# Reshaping a minibinder against prophage protein gp16

The binder covers a mostly helical surface of the Mu-like prophage protein gp16 from Chromatiaceae: the target's first helix, parts of neighbouring helices and a proline-rich loop. The binder itself has 65 residues and three helices.

Target sequence: MDREIVYIHIAKQALGLDDATYRAMLQRIGGVSSSAKLNGAQRAALLAEFRAAGWKPTPPKRAGRGPRADALARKALLRKVQALLADQQLPWSYAEAIVRRQRGLSADTRCPVELIDAEQARGLIAALSRRQRKTRAATPEPTA

Starting binder: SEEEERRRRMIPIALKWLLAVKRGEKIPESLSKEVAEFLDDLYAKNPEIMSELVDIMTRVMLGDQ

Predicted complex (target, then binder):
């Protein structure tokens, strides 16, 4: 409905999403490139993901730390996560499971990695880095 | 430019739509889709103007907090 369309635009600005990230979410949730083509369930799902990422339906917070500053920090940390996953040949679903576990969320709770905050991203990086060190320690030089 | 003329036409339409949404008025589906497509296009092409429009949306729907 039209109220959902208004809130979608408010939320994506509050979360500091760039257009490419927004379009990727539309594609994942509804297989579409525009919010005009989502159905009611898909709009509700998108808004639920925004709320789970920390969006509150209120005006932006006052000065100090803006949503855009948090989004930039999150973006840089997510690039580090991607590098750690690629180095260890792990899928993004592995990263989602770590975040779900660290947040104490039930198995039926969606935790899209695209929307984690900077603190969650740092926790994810710490876990992936620990795994990387453990894997290197458990795989000694071949002595063939 | 044609892009500026489309914005000049569509922004007043989007603001009228926003007020209708706030008031709970019935809105034709074709208008809702046209506005939704315009807003996604504006976000991609003119994010500074879109940010100003979203500030208005926030004040209308959520108030001054």
């Amino acid at each position: 409905m039209d109220r959902e369309i208004v809130y979608i635009h408010i939320a994506k600005q509050a979360l500091g999403l760039d257009d490419a990230t927004y379009r990727a979410m539309l594609q994942r949730i509804g297989g579409v490139s525009s919010s005009a083509k989502l159905n009611g369930a898909q709009r509700a799902a998108l808004l639920a993901e925004f709320r789970a990422a920390g969006w509150k339906p209120t005006p932006p917070k006052r000065a100090g730390r803006g949503p855009r500053a948090d989004a930039l920090a999150r973006k840089a940390l997510l690039r580090k996560v991607q590098a750690l996953l690629a180095d260890q040949q792990l899928p993004w679903s592995y990263a989602e499971a770590i975040v779900r576990r660290q947040r104490g969320l039930s198995a039926d709770t969606r935790c899209p990695v695209e929307l984690i905050d900077a603190e969650q991203a740092r926790g994810l990086i710490a876990a992936l880095s620990r795994r990387q060190r453990k894997t290197r320690a458990a795989t000694p030089e071949p002595t063939a | 430019s044609e892009e500026e003329e489309r914005r000049r036409r569509m922004i007043p339409i989007a603001l009228k739509w926003l007020l209708a949404v706030k008031r709970g008025e019935k809105i034709p589906e074709s208008l809702s889709k046209e506005v939704a497509e315009f807003l996604d296009d504006l976000y991609a092409k003119n994010p500074e103007i879109m940010s100003e429009l979203v500030d208005i949306m926030t004040r209308v729907m959520l108030g001054d907090q």

All structures and binding effects here are computed predictions, not experimental observations. Each mutation is made in the incumbent, the best binder so far.

## Aspartate 64 to glutamate

Problem: Binder Asp64, in the tail, has no lasting target contact. Gain, loss or no change from lengthening it?

Solution: No change is predicted. Glu64 only grazes target Ala63, probably too lightly to matter.

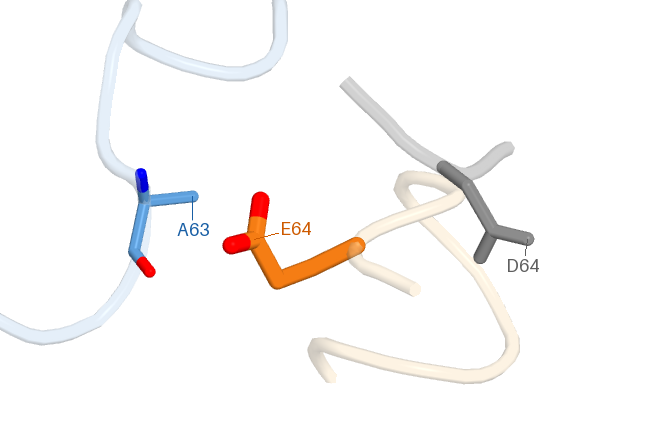
Aspartate 64 to glutamate beside target Ala63, with the old side chain gray, the new orange and target residues blue. Dashes in these pictures mark polar contacts in a single prediction; the text follows the consensus of the predictions, so the two can differ.

## Leucine 62 to valine

Problem: Binder Leu62, in helix 3, rests against target Tyr7, Pro57 and Thr58. Which way does affinity move with the smaller valine?

Solution: Predicted affinity stays put. Val62 meets target Pro57 and Pro59, apparently an even trade.

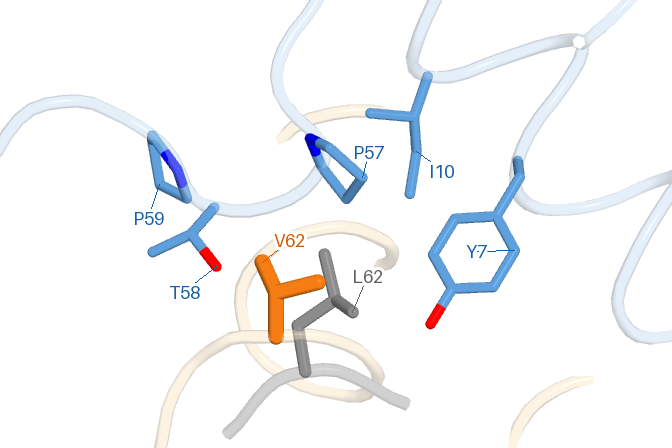
Leucine 62 to valine, with target Tyr7, Ile10, Pro57, Thr58 and Pro59.

## Glutamine 65 to histidine

Problem: The binder's last residue, Gln65, lies against target Pro59. Does histidine help, hurt or prove neutral?

Solution: Neutral, by prediction. His65 finds no steady partner, suggesting that the proline contact contributes little.

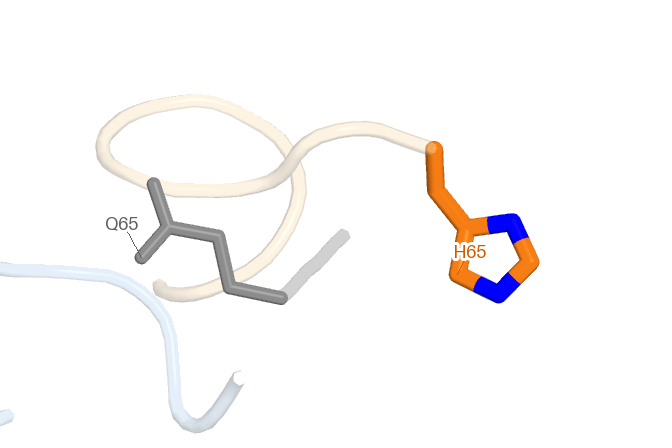
Glutamine 65 to histidine, with the old binder overlaid on the new pose.

## Leucine 62 to phenylalanine

Problem: Binder Leu62 still touches target Tyr7, Pro57 and Thr58. Any binding benefit from an aromatic ring?

Solution: Yes, a predicted benefit, and this mutant becomes the incumbent. Phe62 keeps those partners and adds target Ile10 and Pro59. Its broad ring probably spans the target's helix and loop more fully than leucine or valine can.

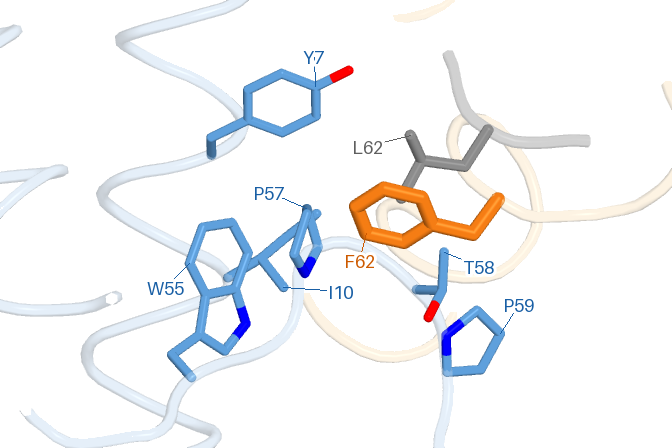
Leucine 62 to phenylalanine, with target Tyr7, Ile10, Trp55, Pro57, Thr58 and Pro59.

## Methionine 50 to tyrosine

Problem: Binder Met50, in helix 3, leans on target His9. What is the binding outcome with tyrosine?

Solution: A predicted reduction. Tyr50 hydrogen-bonds to target His9 and Lys12, but binder Asp40 loses its salt bridge to that lysine, and binder Tyr43 leaves target Tyr22. The bulky ring may unsettle its neighbours.

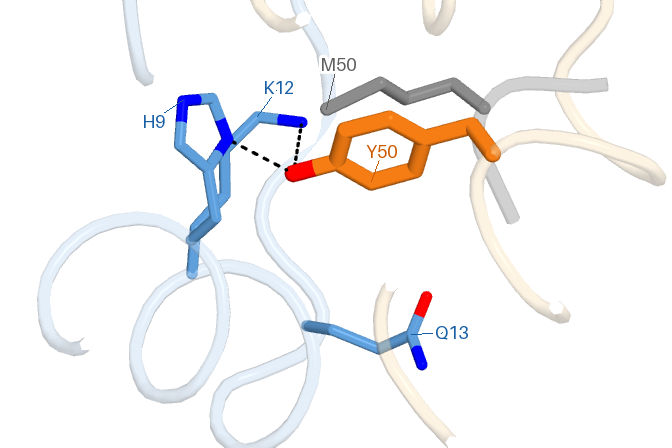
Methionine 50 to tyrosine, with target His9, Lys12 and Gln13.

## Alanine 36 to valine

Problem: Binder Ala36, in helix 2, sits against the target's Ile5 and Ala36. Gain, loss or no change from valine?

Solution: A large predicted loss. Val36 keeps both partners, but binder Trp17 loses target Ile5, and binder Asp40 its hydrogen bond to target Tyr22. The branched side chain probably wedges the surfaces apart.

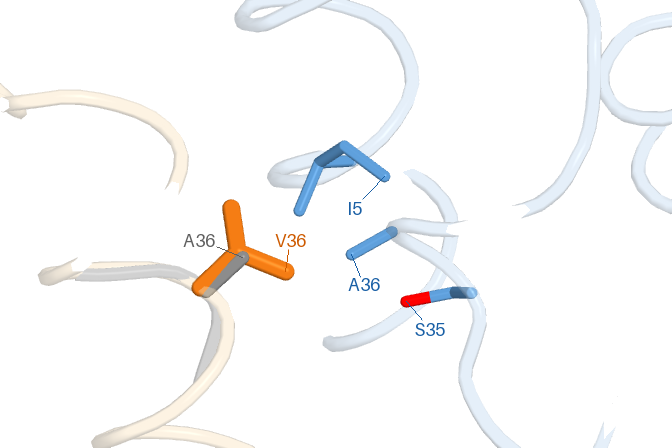
Alanine 36 to valine, with target Ile5, Ser35 and Ala36 and the old binder overlaid on the new pose.

## Methionine 61 to leucine

Problem: Binder Met61, in helix 3, covers target Arg3, Val6 and Tyr7. Where does leucine move the affinity?

Solution: Essentially nowhere, as modelled. Leu61 gives up target Arg3 but retains Val6 and Tyr7, which may be the contacts that count.

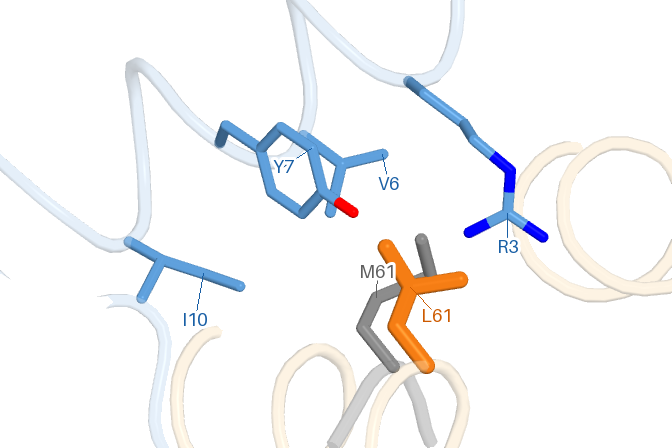
Methionine 61 to leucine, with target Arg3, Val6, Tyr7 and Ile10.

## Methionine 50 to lysine

Problem: Binder Met50 offers target His9 an uncharged side chain. Rate lysine: helps, hurts or neutral?

Solution: It hurts predicted binding. Lys50 hydrogen-bonds to target His9 but brings positive charge near target Lys12, probably causing repulsion. As with tyrosine, added hydrogen bonding is not enough.

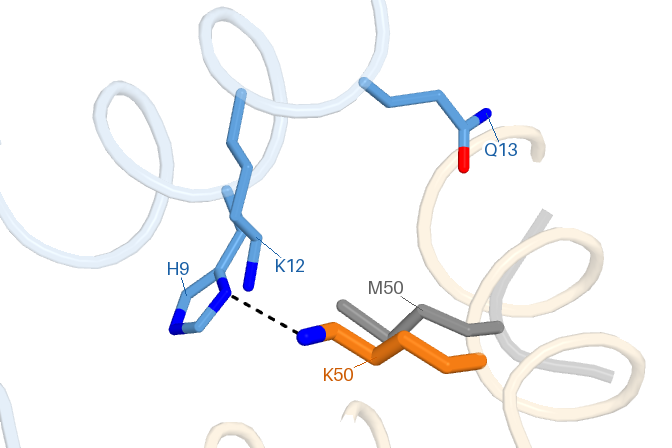
Methionine 50 to lysine, with target His9, Lys12 and Gln13.

## Glutamate 37 to lysine

Problem: Binder Glu37, in helix 2, contacts target Ala36. Any benefit from reversing its charge?

Solution: Neither benefit nor harm is predicted. Lys37 just brushes target Ser34 and Ala36; with no salt bridge at stake, charge seems unimportant here.

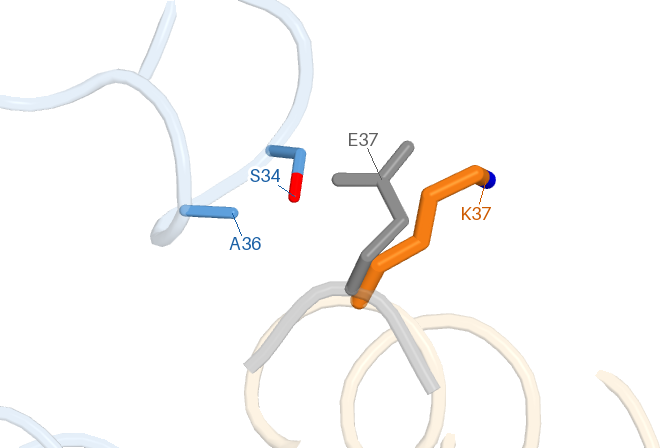
Glutamate 37 to lysine, with target Ser34 and Ala36.

## Aspartate 41 to glutamate

Problem: Binder Asp41, in helix 2, scarcely reaches target Arg23. What does a longer acid do to binding?

Solution: No meaningful shift is expected. Despite its extra reach, Glu41 makes the same glancing contact.

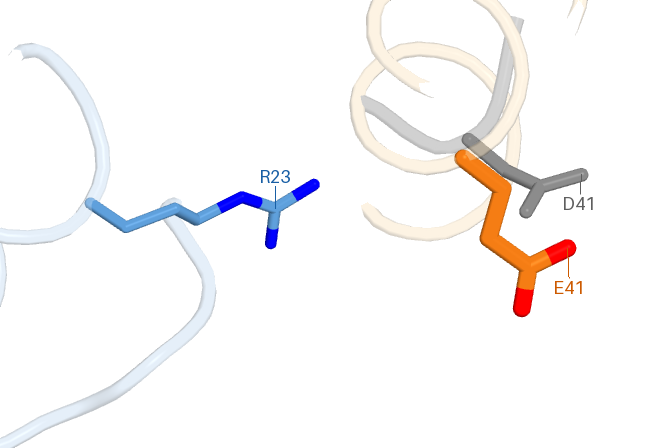
Aspartate 41 to glutamate, with target Arg23.

## Lysine 22 to glutamate

Problem: Binder Lys22, in helix 1, hydrogen-bonds through its backbone to target Arg3. Gain, loss or no change from glutamate?

Solution: No predicted change. Glu22 keeps that bond, presumably because it does not depend on the side chain.

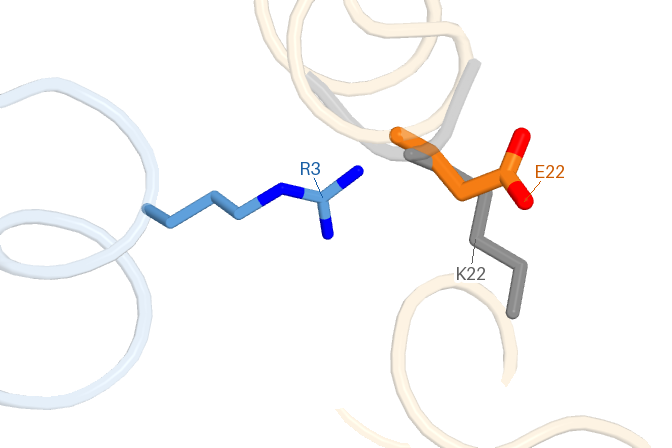
Lysine 22 to glutamate, with target Arg3.

## Tyrosine 43 to lysine

Problem: Binder Tyr43, in helix 2, nestles against target Lys12, Asp19 and Tyr22 and hydrogen-bonds to the backbone of target Leu17. Which way does lysine move affinity?

Solution: Downward, in the prediction. Lys43 keeps the hydrogen bond but loses the packing, suggesting that the ring supplies much of this position's value.

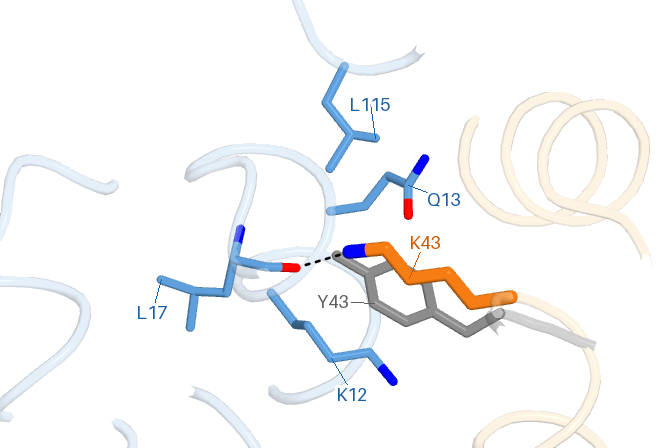
Tyrosine 43 to lysine, with target Lys12, Gln13, Leu17 and Leu115 and the old binder overlaid on the new pose.

## Aspartate 40 to leucine

Problem: Binder Asp40, in helix 2, forms a salt bridge with target Lys12 and hydrogen bonds with target Tyr22, Ser34 and Ser35. Is leucine helpful, harmful or neutral?

Solution: Severely harmful to predicted binding. The mutant cannot be reliably placed on the target, so its contacts are unknown. Leucine's side chain cannot accept hydrogen bonds and probably leaves this polar cluster unsatisfied.

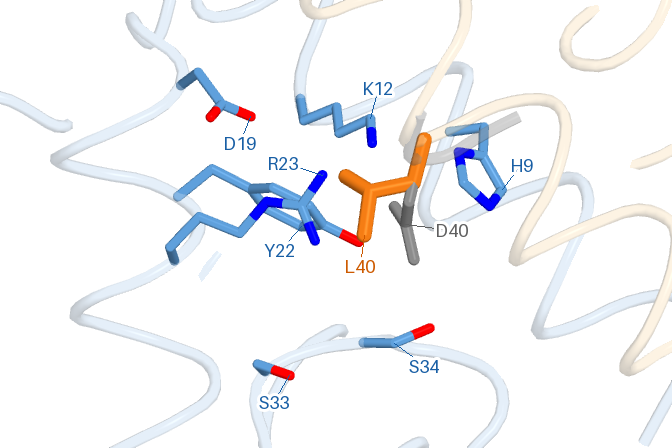
Aspartate 40 to leucine, overlaid on the incumbent's pose, with target residues including Lys12, Tyr22, Arg23 and Ser34.

## Methionine 57 to histidine

Problem: Binder Met57, in helix 3, lies across target Val6 and Ile10. Any binding benefit from histidine?

Solution: None; it is a predicted liability. His57 touches the same pair, but a rigid, polar ring probably suits these greasy side chains less well.

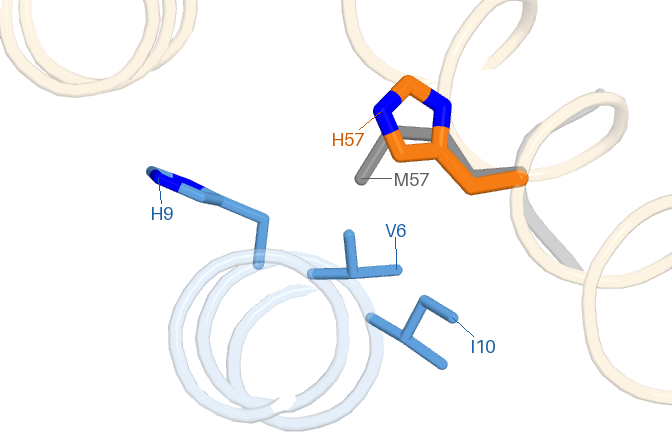
Methionine 57 to histidine, with target Val6, His9 and Ile10.

## Lysine 33 to asparagine

Problem: Binder Lys33, in helix 2, only skims target Ala36. What is the outcome with asparagine?

Solution: A reduction in modelled binding. Asn33 settles against target Ala36, and binder Asp40 gains a hydrogen bond to target His9. These contacts do not explain the decline.

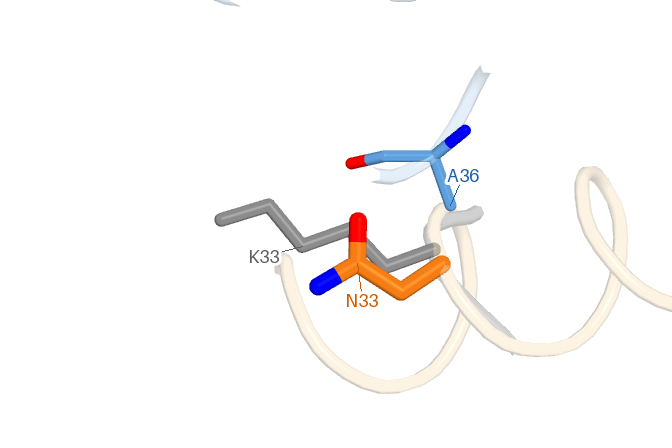
Lysine 33 to asparagine, with target Ala36.

## Serine 51 to glutamine

Problem: In the incumbent, Ser51 of helix 3 makes only faint contact with target Gln13. Gain, loss or no change from glutamine?

Solution: No change, as computed. Gln51 hydrogen-bonds to target Gln13, perhaps merely replacing bonds to water.

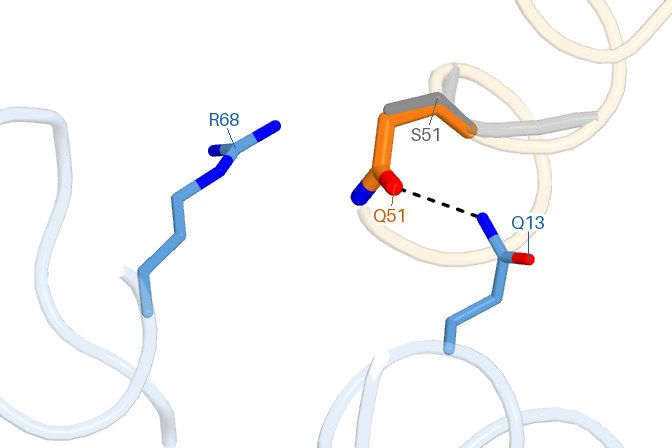
Serine 51 to glutamine, with target Gln13 and Arg68.

## Tyrosine 43 to phenylalanine

Problem: Binder Tyr43 still contacts target Lys12, Asp19 and Tyr22 and bonds to the backbone of target Leu17. Which way does affinity move without its hydroxyl?

Solution: Upward, by prediction, making this mutant the incumbent. Phe43 loses the hydrogen bond, keeps the packing and adds target Asp18. Elsewhere, binder Trp17, Ser51 and Val54 gain contacts with target Asp2, Gln13 and His9 respectively, while binder Asp40 loses its salt bridge. The plain ring may let the interface seat better.

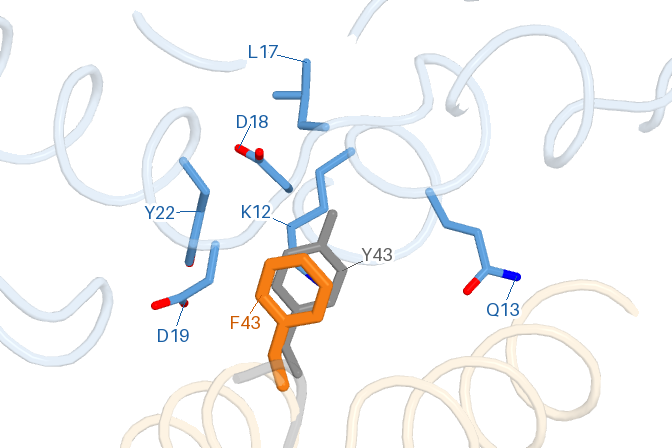
Tyrosine 43 to phenylalanine, with target Lys12, Gln13, Leu17, Asp18, Asp19 and Tyr22.

## What this target wants

The best design overall carries two mutations, leucine 62 to phenylalanine and tyrosine 43 to phenylalanine. It is predicted to bind better than the starting binder, with a confidently modelled interface.

Final binder: SEEEERRRRMIPIALKWLLAVKRGEKIPESLSKEVAEFLDDLFAKNPEIMSELVDIMTRVMFGDQ

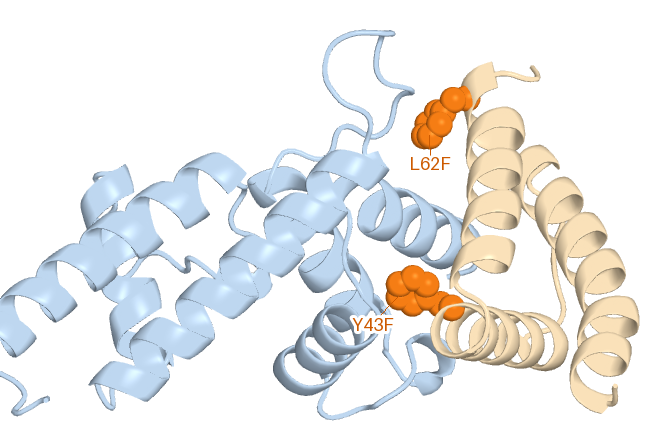
The final complex, target pale blue and binder pale orange, with the mutated side chains as orange spheres.

The predictions favor phenylalanine at two binder positions: 62, between the target's Tyr7, Ile10 and proline-rich loop, and 43, against target Lys12, Asp18, Asp19 and Tyr22. They strongly favor keeping binder Ala36 small and retaining binder Asp40, whose hydrogen bonds to target Tyr22, Ser34 and Ser35 persist even without its salt bridge. Flexible, nonpolar methionine is preferred at binder positions 50 and 57. Binder Trp17 and Val54 also cover the target's first helix, though their alternatives are untested.

The modelled interface tolerates the mutations tried at binder positions 22, 37, 41, 51, 61, 64 and 65. It argues against extra bulk at 36, a hydrophobic replacement at 40, lysine at 43, tyrosine or lysine at 50, histidine at 57 and, for unclear reasons, asparagine at 33. On this surface, the predictions reward well-fitted rings more than side chains that simply add hydrogen bonds.